# Designing a minibinder for bacterial GlcG protein

Target sequence: MSAPLFVREAVITHGAALRVLAATVAHAEKLGIRINVAVVDSAGRLAGFVRMPGSFGMSIEMACKKARCAAGLGAEPEIVEQIVVHEAPRVGEGLMLHPDFTLIRGGLPLRIEGELIGAVGVSGGSEDQDVACAQAGVAAITGDAA

Starting binder: SNELAGEKLNPVQFEALIAELGRQLRELFGQLYAAQGAGSSKEEIDDIIQKLRKPFRDMADTLRAN

The two are predicted to dock like this:
Amino acid sequence: MSAPLFVREAVITHGAALRVLAATVAHAEKLGIRINVAVVDSAGRLAGFVRMPGSFGMSIEMACKKARCAAGLGAEPEIVEQIVVHEAPRVGEGLMLHPDFTLIRGGLPLRIEGELIGAVGVSGGSEDQDVACAQAGVAAITGDAA
Amino acid sequence: SNELAGEKLNPVQFEALIAELGRQLRELFGQLYAAQGAGSSKEEIDDIIQKLRKPFRDMADTLRAN
Repeated sequence: MSAPLFVREAVITHGAALRVLAATVAHAEKLGIRINVAVVDSAGRLAGFVRMPGSFGMSIEMACKKARCAAGLGAEPEIVEQIVVHEAPRVGEGLMLHPDFTLIRGGLPLRIEGELIGAVGVSGGSEDQDVACAQAGVAAITGDAA
Repeated sequence: SNELAGEKLNPVQFEALIAELGRQLRELFGQLYAAQGAGSSKEEIDDIIQKLRKPFRDMADTLRAN
């Protein structure tokens, strides 16, 4: 009945983060692209990062931003895009100025048995390529090995 | 300036609105993921998706009031 004094949150382990990073980079190599990949925990704290040499330097921060955004939403941004663009455009304008919000694709939540444990963010290719790399990373810990 | 759609909020107030939006969305997306994993009907999934509009509408209303 009374409000709890604390909550528990599942947090990705460093071992799982490394598996995500490795699979994500492996997929980028298959595509012949150079990316930055960030893994954050459920609170948006950096859990791991890989820069592939030759990747565009500005995409370092974008990979982190995509990861934090996906952790903050608990979802990739595409599902809220319709609302933000067409139904609440003033909210959308405000969100675009926030350092942790982006509608650019490439961030995916990491969920295990329904629990949000973190997120992965990829930048350096096209949006489709970034998503494909991130999906390979997600699959590495959800049981769908790449 | 950081005026949002004709509203004036200081950065602390804006960050609080973003945090609340994020909290509500993470809850609703958790419900959506669970429903999809359980093979829920299209109607049940669409109902959860409709609920996603409310957090954004609440934030928009707050921005209008300030």

All structures and binding effects described here are computed, not measured.

## Mutant 1

Q: What follows when the binder receives Ile18Lys and Leu52Phe?

A: The pair is predicted to destabilize the complex strongly, leaving no reliable binding pose. Ile18 in the first helix rests against target Leu95 and His98, while Leu52 in the second grazes target Ile83. A charge beside leucine or a bulkier ring could each be responsible.

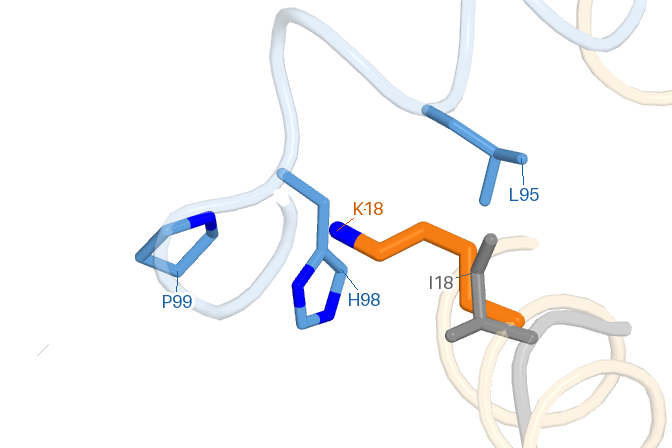
Ile18Lys overlaid on the parent pose near target Leu95 and His98, with the old side chain gray, the new one orange and target residues blue. Here and below, any dashes link polar atoms that lie close in one sampled model; the discussion ignores those that don't recur across predictions.

## Mutant 2

Q: How do Phe29Ile and Arg64Gly affect the complex?

A: Severe destabilization is predicted. The Phe29 ring covers target Gly74, Ala75, Ile79 and Val80, a patch that isoleucine may fill poorly. Arg64 only brushes target Arg90, but glycine could loosen the binder's second helix.

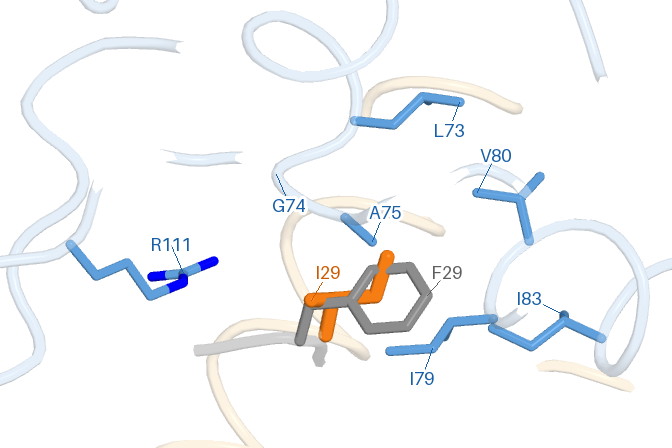
Phe29Ile beside target Gly74, Ala75, Ile79 and Val80.

## Mutant 3

Q: What is the effect of Arg26Leu with Leu32Ile?

A: They are predicted to destabilize the complex greatly. Arg26 hydrogen-bonds to the backbone of target Gly72 and lies against Leu73. Leucine's side chain cannot make that bond, a likelier cause than the change at Leu32, which scarcely reaches target Ile79.

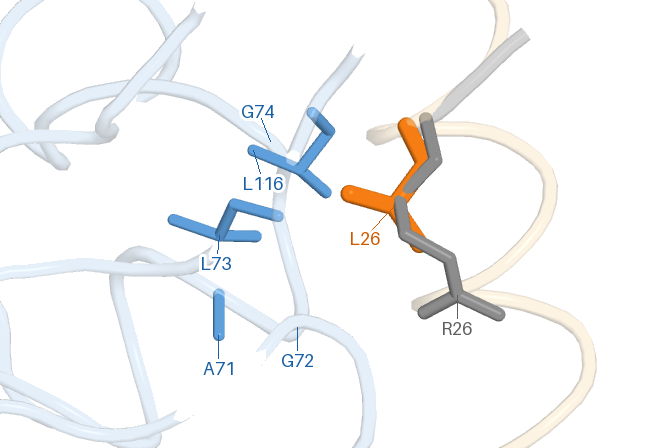
Arg26Leu overlaid on the parent pose near target Gly72 and Leu73.

## Mutant 4

Q: What does Leu52Pro do alone?

A: It is predicted to destabilize the complex sharply. Leu52 has only marginal contact with target Ile83, so the damage is probably structural: proline lacks the backbone NH that a helix needs for hydrogen bonding.

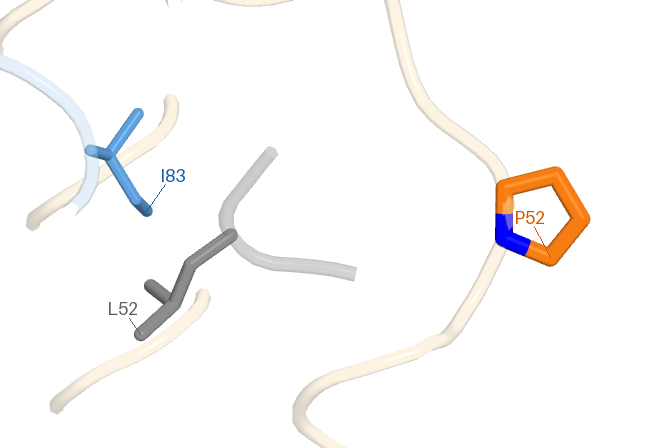
Leu52Pro overlaid on the parent pose beside target Ile83.

## Mutant 5

Q: How does the binder fare with Phe56Asn and Ala60Gly?

A: A large loss of complex stability is predicted. Phe56 nestles among target Val80, Ile83, Val84 and Val91, a greasy surface ill suited to small, polar asparagine. Ala60 just reaches target Val91, and glycine there may also weaken the helix.

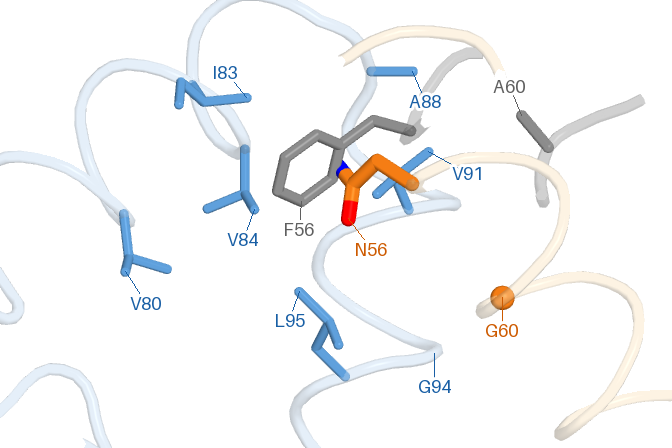
Phe56Asn and Ala60Gly near target Val80, Ile83, Val84 and Val91.

## Mutant 6

Q: What comes of combining Leu25Asp and Leu32Trp?

A: The combination is predicted to destabilize the complex markedly. These leucines lightly touch target Leu73 and Ile79, respectively. Aspartate may put a charge in nonpolar surroundings, and tryptophan may crowd its neighbors.

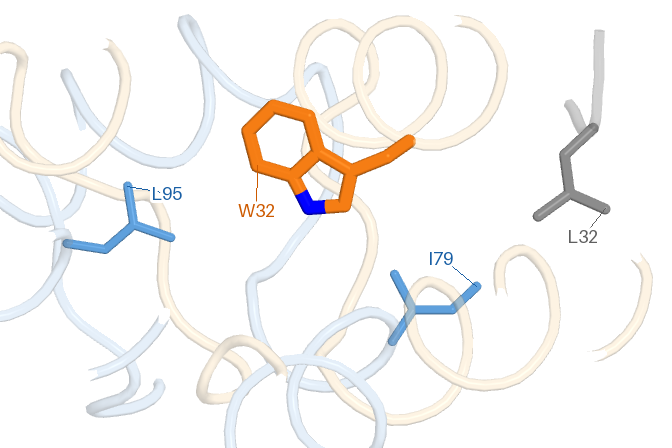
Leu32Trp overlaid on the parent pose near target Ile79 and Leu95.

## Mutant 7

Q: What happens with Arg26Leu and Phe29Leu together?

A: The complex is predicted to be heavily destabilized. The binder gives up both the side chain that bonds to target Gly72 and the ring covering target Gly74 and Ala75. Hydrophobicity alone seems insufficient here, though neither mutation is tested singly.

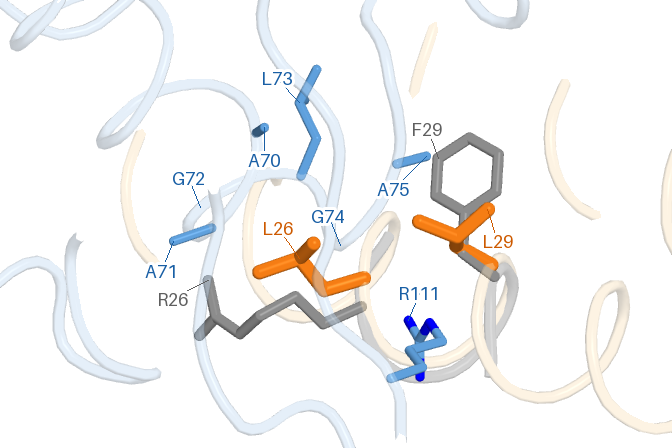
Phe29Leu and Arg26Leu overlaid on the parent pose near target Gly72, Leu73, Gly74 and Ala75.

## Mutant 8

Q: What do Gln13Glu and Ile49Thr bring?

A: They are predicted to stabilize the complex, and this mutant becomes the parent sequence. Neither position touches the target consistently before or after, so contacts do not explain the gain or show which mutation supplies it.

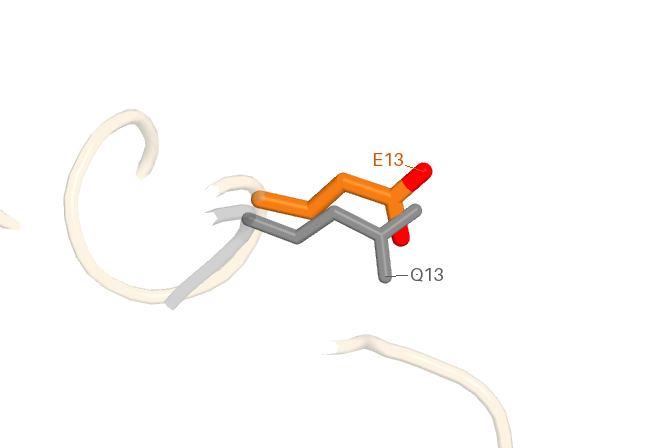
Gln13Glu, with no target residue close enough to draw.

## Mutant 9

Q: How does the complex respond to Phe29Leu plus Gly30Pro?

A: Strong destabilization is predicted. Leucine again replaces the ring lying on target Ile79 and Val80. Gly30 merely skims target Arg111, but proline could kink the first helix, so either mutation might be the cause.

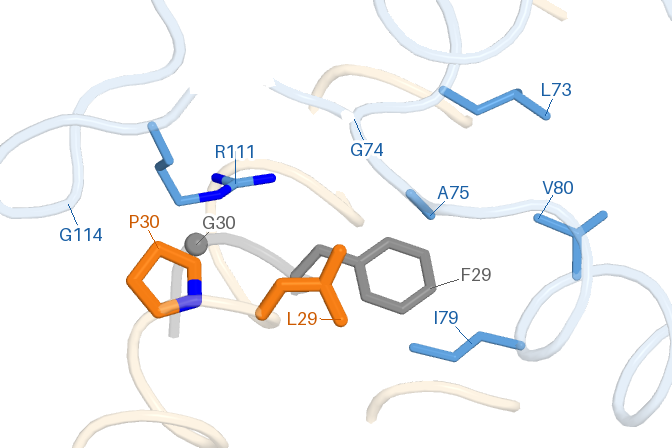
Phe29Leu and Gly30Pro near target Ile79, Val80 and Arg111.

## Mutant 10

Q: What is the consequence of Gln31Glu?

A: Predicted stability is essentially unchanged, and the parent sequence stays. Neither side chain keeps contact with the target, which may be why the added charge matters little.

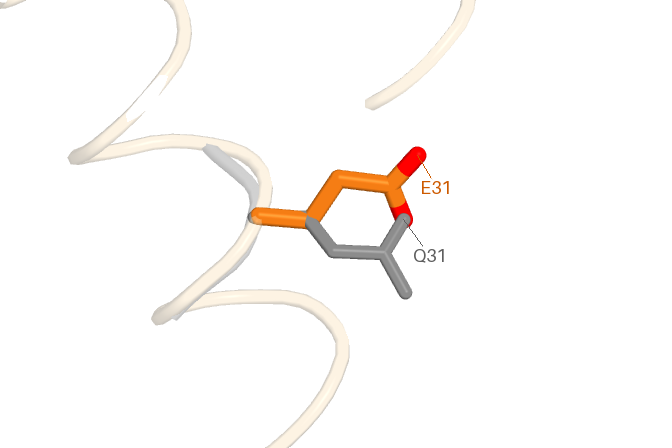
Gln31Glu, with no target residue in drawing range.

## Mutant 11

Q: What results from Leu52Tyr and Leu63Phe?

A: These mutations are predicted to destabilize the complex severely. Leu52 sits at the fringe of target Ile79 and Ile83, and Leu63 leans on target Val91. One or both rings may be too bulky for the space a leucine occupies.

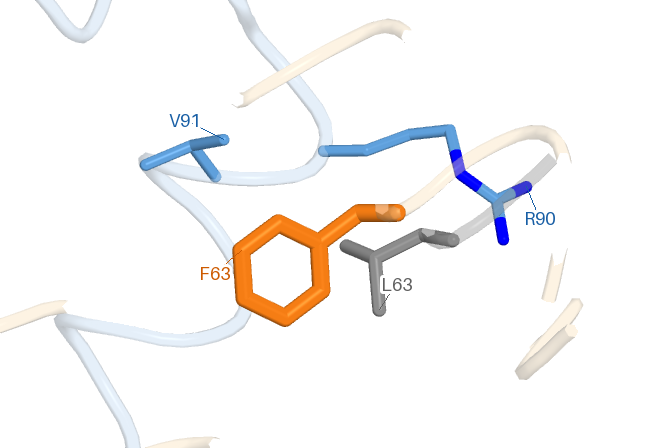
Leu63Phe beside target Arg90 and Val91.

## Mutant 12

Q: Where does pairing Phe29Leu with Met59Gln lead?

A: It is predicted to destabilize the complex greatly. Glutamine puts a polar amide where Met59 meets target Val91. Every mutant lacking Phe29 also loses a reliable pose, suggesting that the ring matters, although each carries a second mutation.

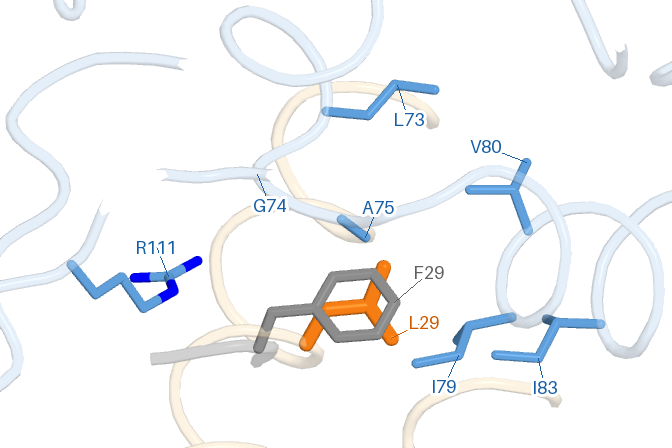
Phe29Leu beside target Ala75, Ile79, Val80 and Ile83.

## Mutant 13

Q: How do Phe14His and Tyr33Arg change matters?

A: Predicted stability of the complex falls steeply. Phe14 rests on target Gly94, and Tyr33 on target Pro109 and Arg111. Histidine offers a smaller, more polar ring, while the new arginine may be repelled by target Arg111.

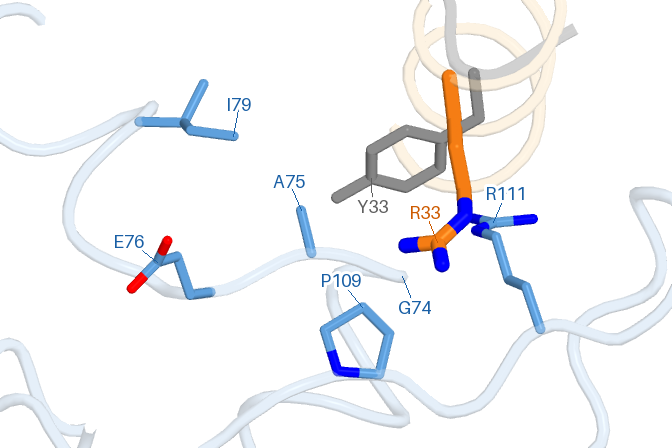
Tyr33Arg overlaid on the parent pose near target Pro109 and Arg111.

## Mutant 14

Q: What does the single mutation Glu15Leu do?

A: It is predicted to stabilize the complex strongly and is carried into the parent sequence. Glu15 hydrogen-bonds to target His98, whereas Leu15 makes no lasting target contact. Binder Phe14 also leaves target Gly94, and binder Ile18 leaves target Leu95 and His98.

In exchange, binder Phe29 reaches target Ile83, and binder Tyr33 hydrogen-bonds to both the backbone and side chain of target Glu76. The binder appears to settle differently, so the original hydrogen bond may have favored a poorer pose.

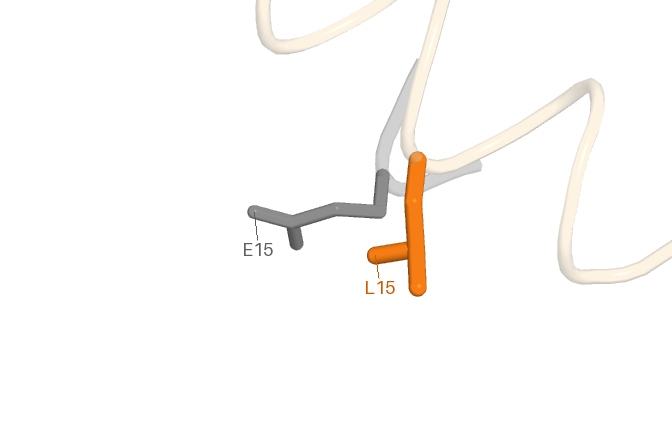
Glu15Leu with the old binder overlaid on the new pose and no target residue near enough to draw.

## Mutant 15

Q: What follows from Glu44Val and Arg64Ile?

A: The pair is predicted to stabilize the complex and joins the parent sequence. Arg64 lies against target Arg90 and Gly94, bringing two positive charges together. Isoleucine keeps both contacts without the repulsion, a plausible source of the gain, even though binder Tyr33 loses its bond to the side chain of target Glu76. Position 44 has no steady target contact with either side chain, but a contribution cannot be excluded.

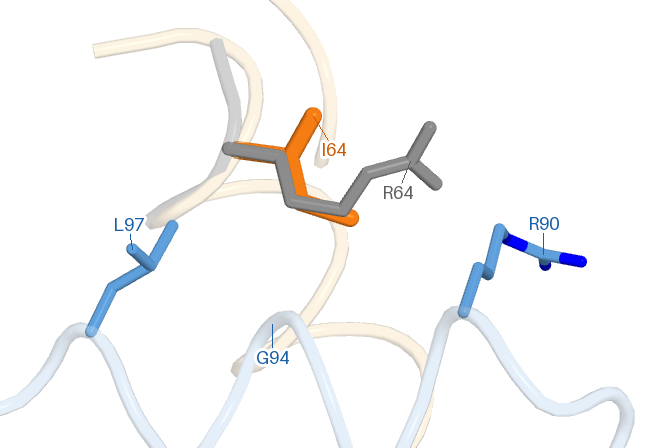
Arg64Ile beside target Arg90, Gly94 and Leu97.

## Mutant 16

Q: What is the effect of Pro55Val?

A: The complex is predicted to be about as stable as before, so the mutation is not kept. Neither residue holds contact with the target. Binder Tyr33 regains its side-chain bond to target Glu76 and binder Arg53 meets target Ile83, without an evident net benefit.

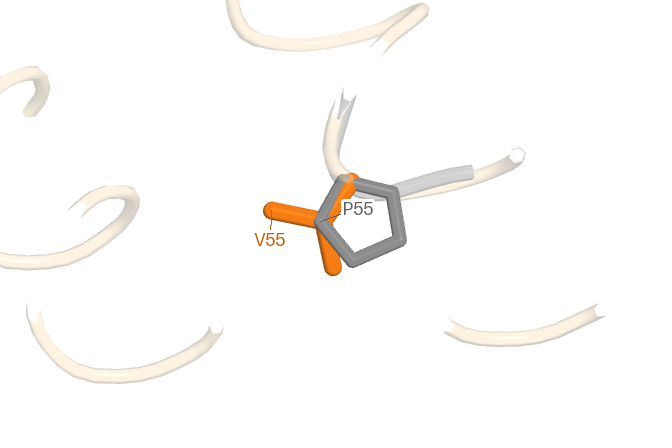
Pro55Val, with no target residue close enough to show.

## What GlcG wants from a binder

The best design is mutant 15, carrying Gln13Glu, Glu15Leu, Glu44Val, Ile49Thr and Arg64Ile. It is predicted to form a far more stable complex than the starting binder, with a confidently modelled interface.

Final binder: SNELAGEKLNPVEFLALIAELGRQLRELFGQLYAAQGAGSSKEVIDDITQKLRKPFRDMADTLIAN

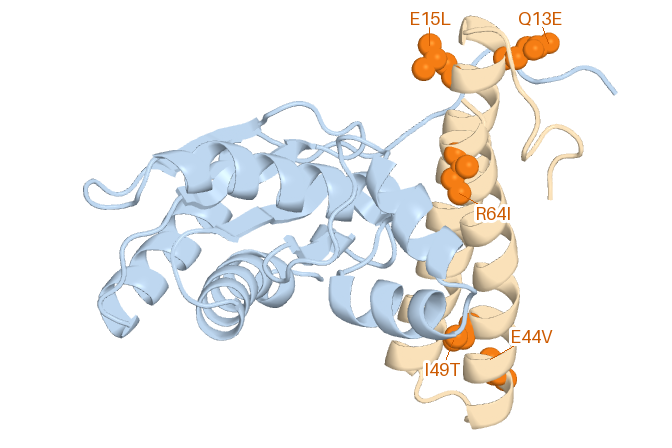
The final complex, with the target pale blue, the binder pale orange and side chains that differ from the start as orange spheres.

On the binder's first helix, the predictions favor Arg26 to bond with the backbone of target Gly72, and aromatic Phe29 to cover target Ala75, Ile79, Val80 and Ile83. Tyr33 adds a ring against target Pro109 and Arg111 and a hydroxyl for the Glu76 backbone. At position 15, leucine is preferred to glutamate despite making no steady contact.

On the second helix, they favor a large hydrophobe, Phe56, against target Val80, Ile83, Val84 and Leu95. Thr49 and Leu52 flank target Ile83, while nonpolar Met59, Ala60, Leu63 and Ile64 cover the target's surface from Arg90 to His98. Complementary charges complete the modelled interface: binder Arg53 and Arg57 form salt bridges with target Glu87, and binder Asp61 with target Arg90.

The predictions disfavor proline at binder position 52. Less certainly, since these mutations come in pairs, they argue against shrinking the interface rings, putting polar groups on hydrophobic patches, enlarging the contacting leucines, and placing positive charge beside target Arg90 or Arg111.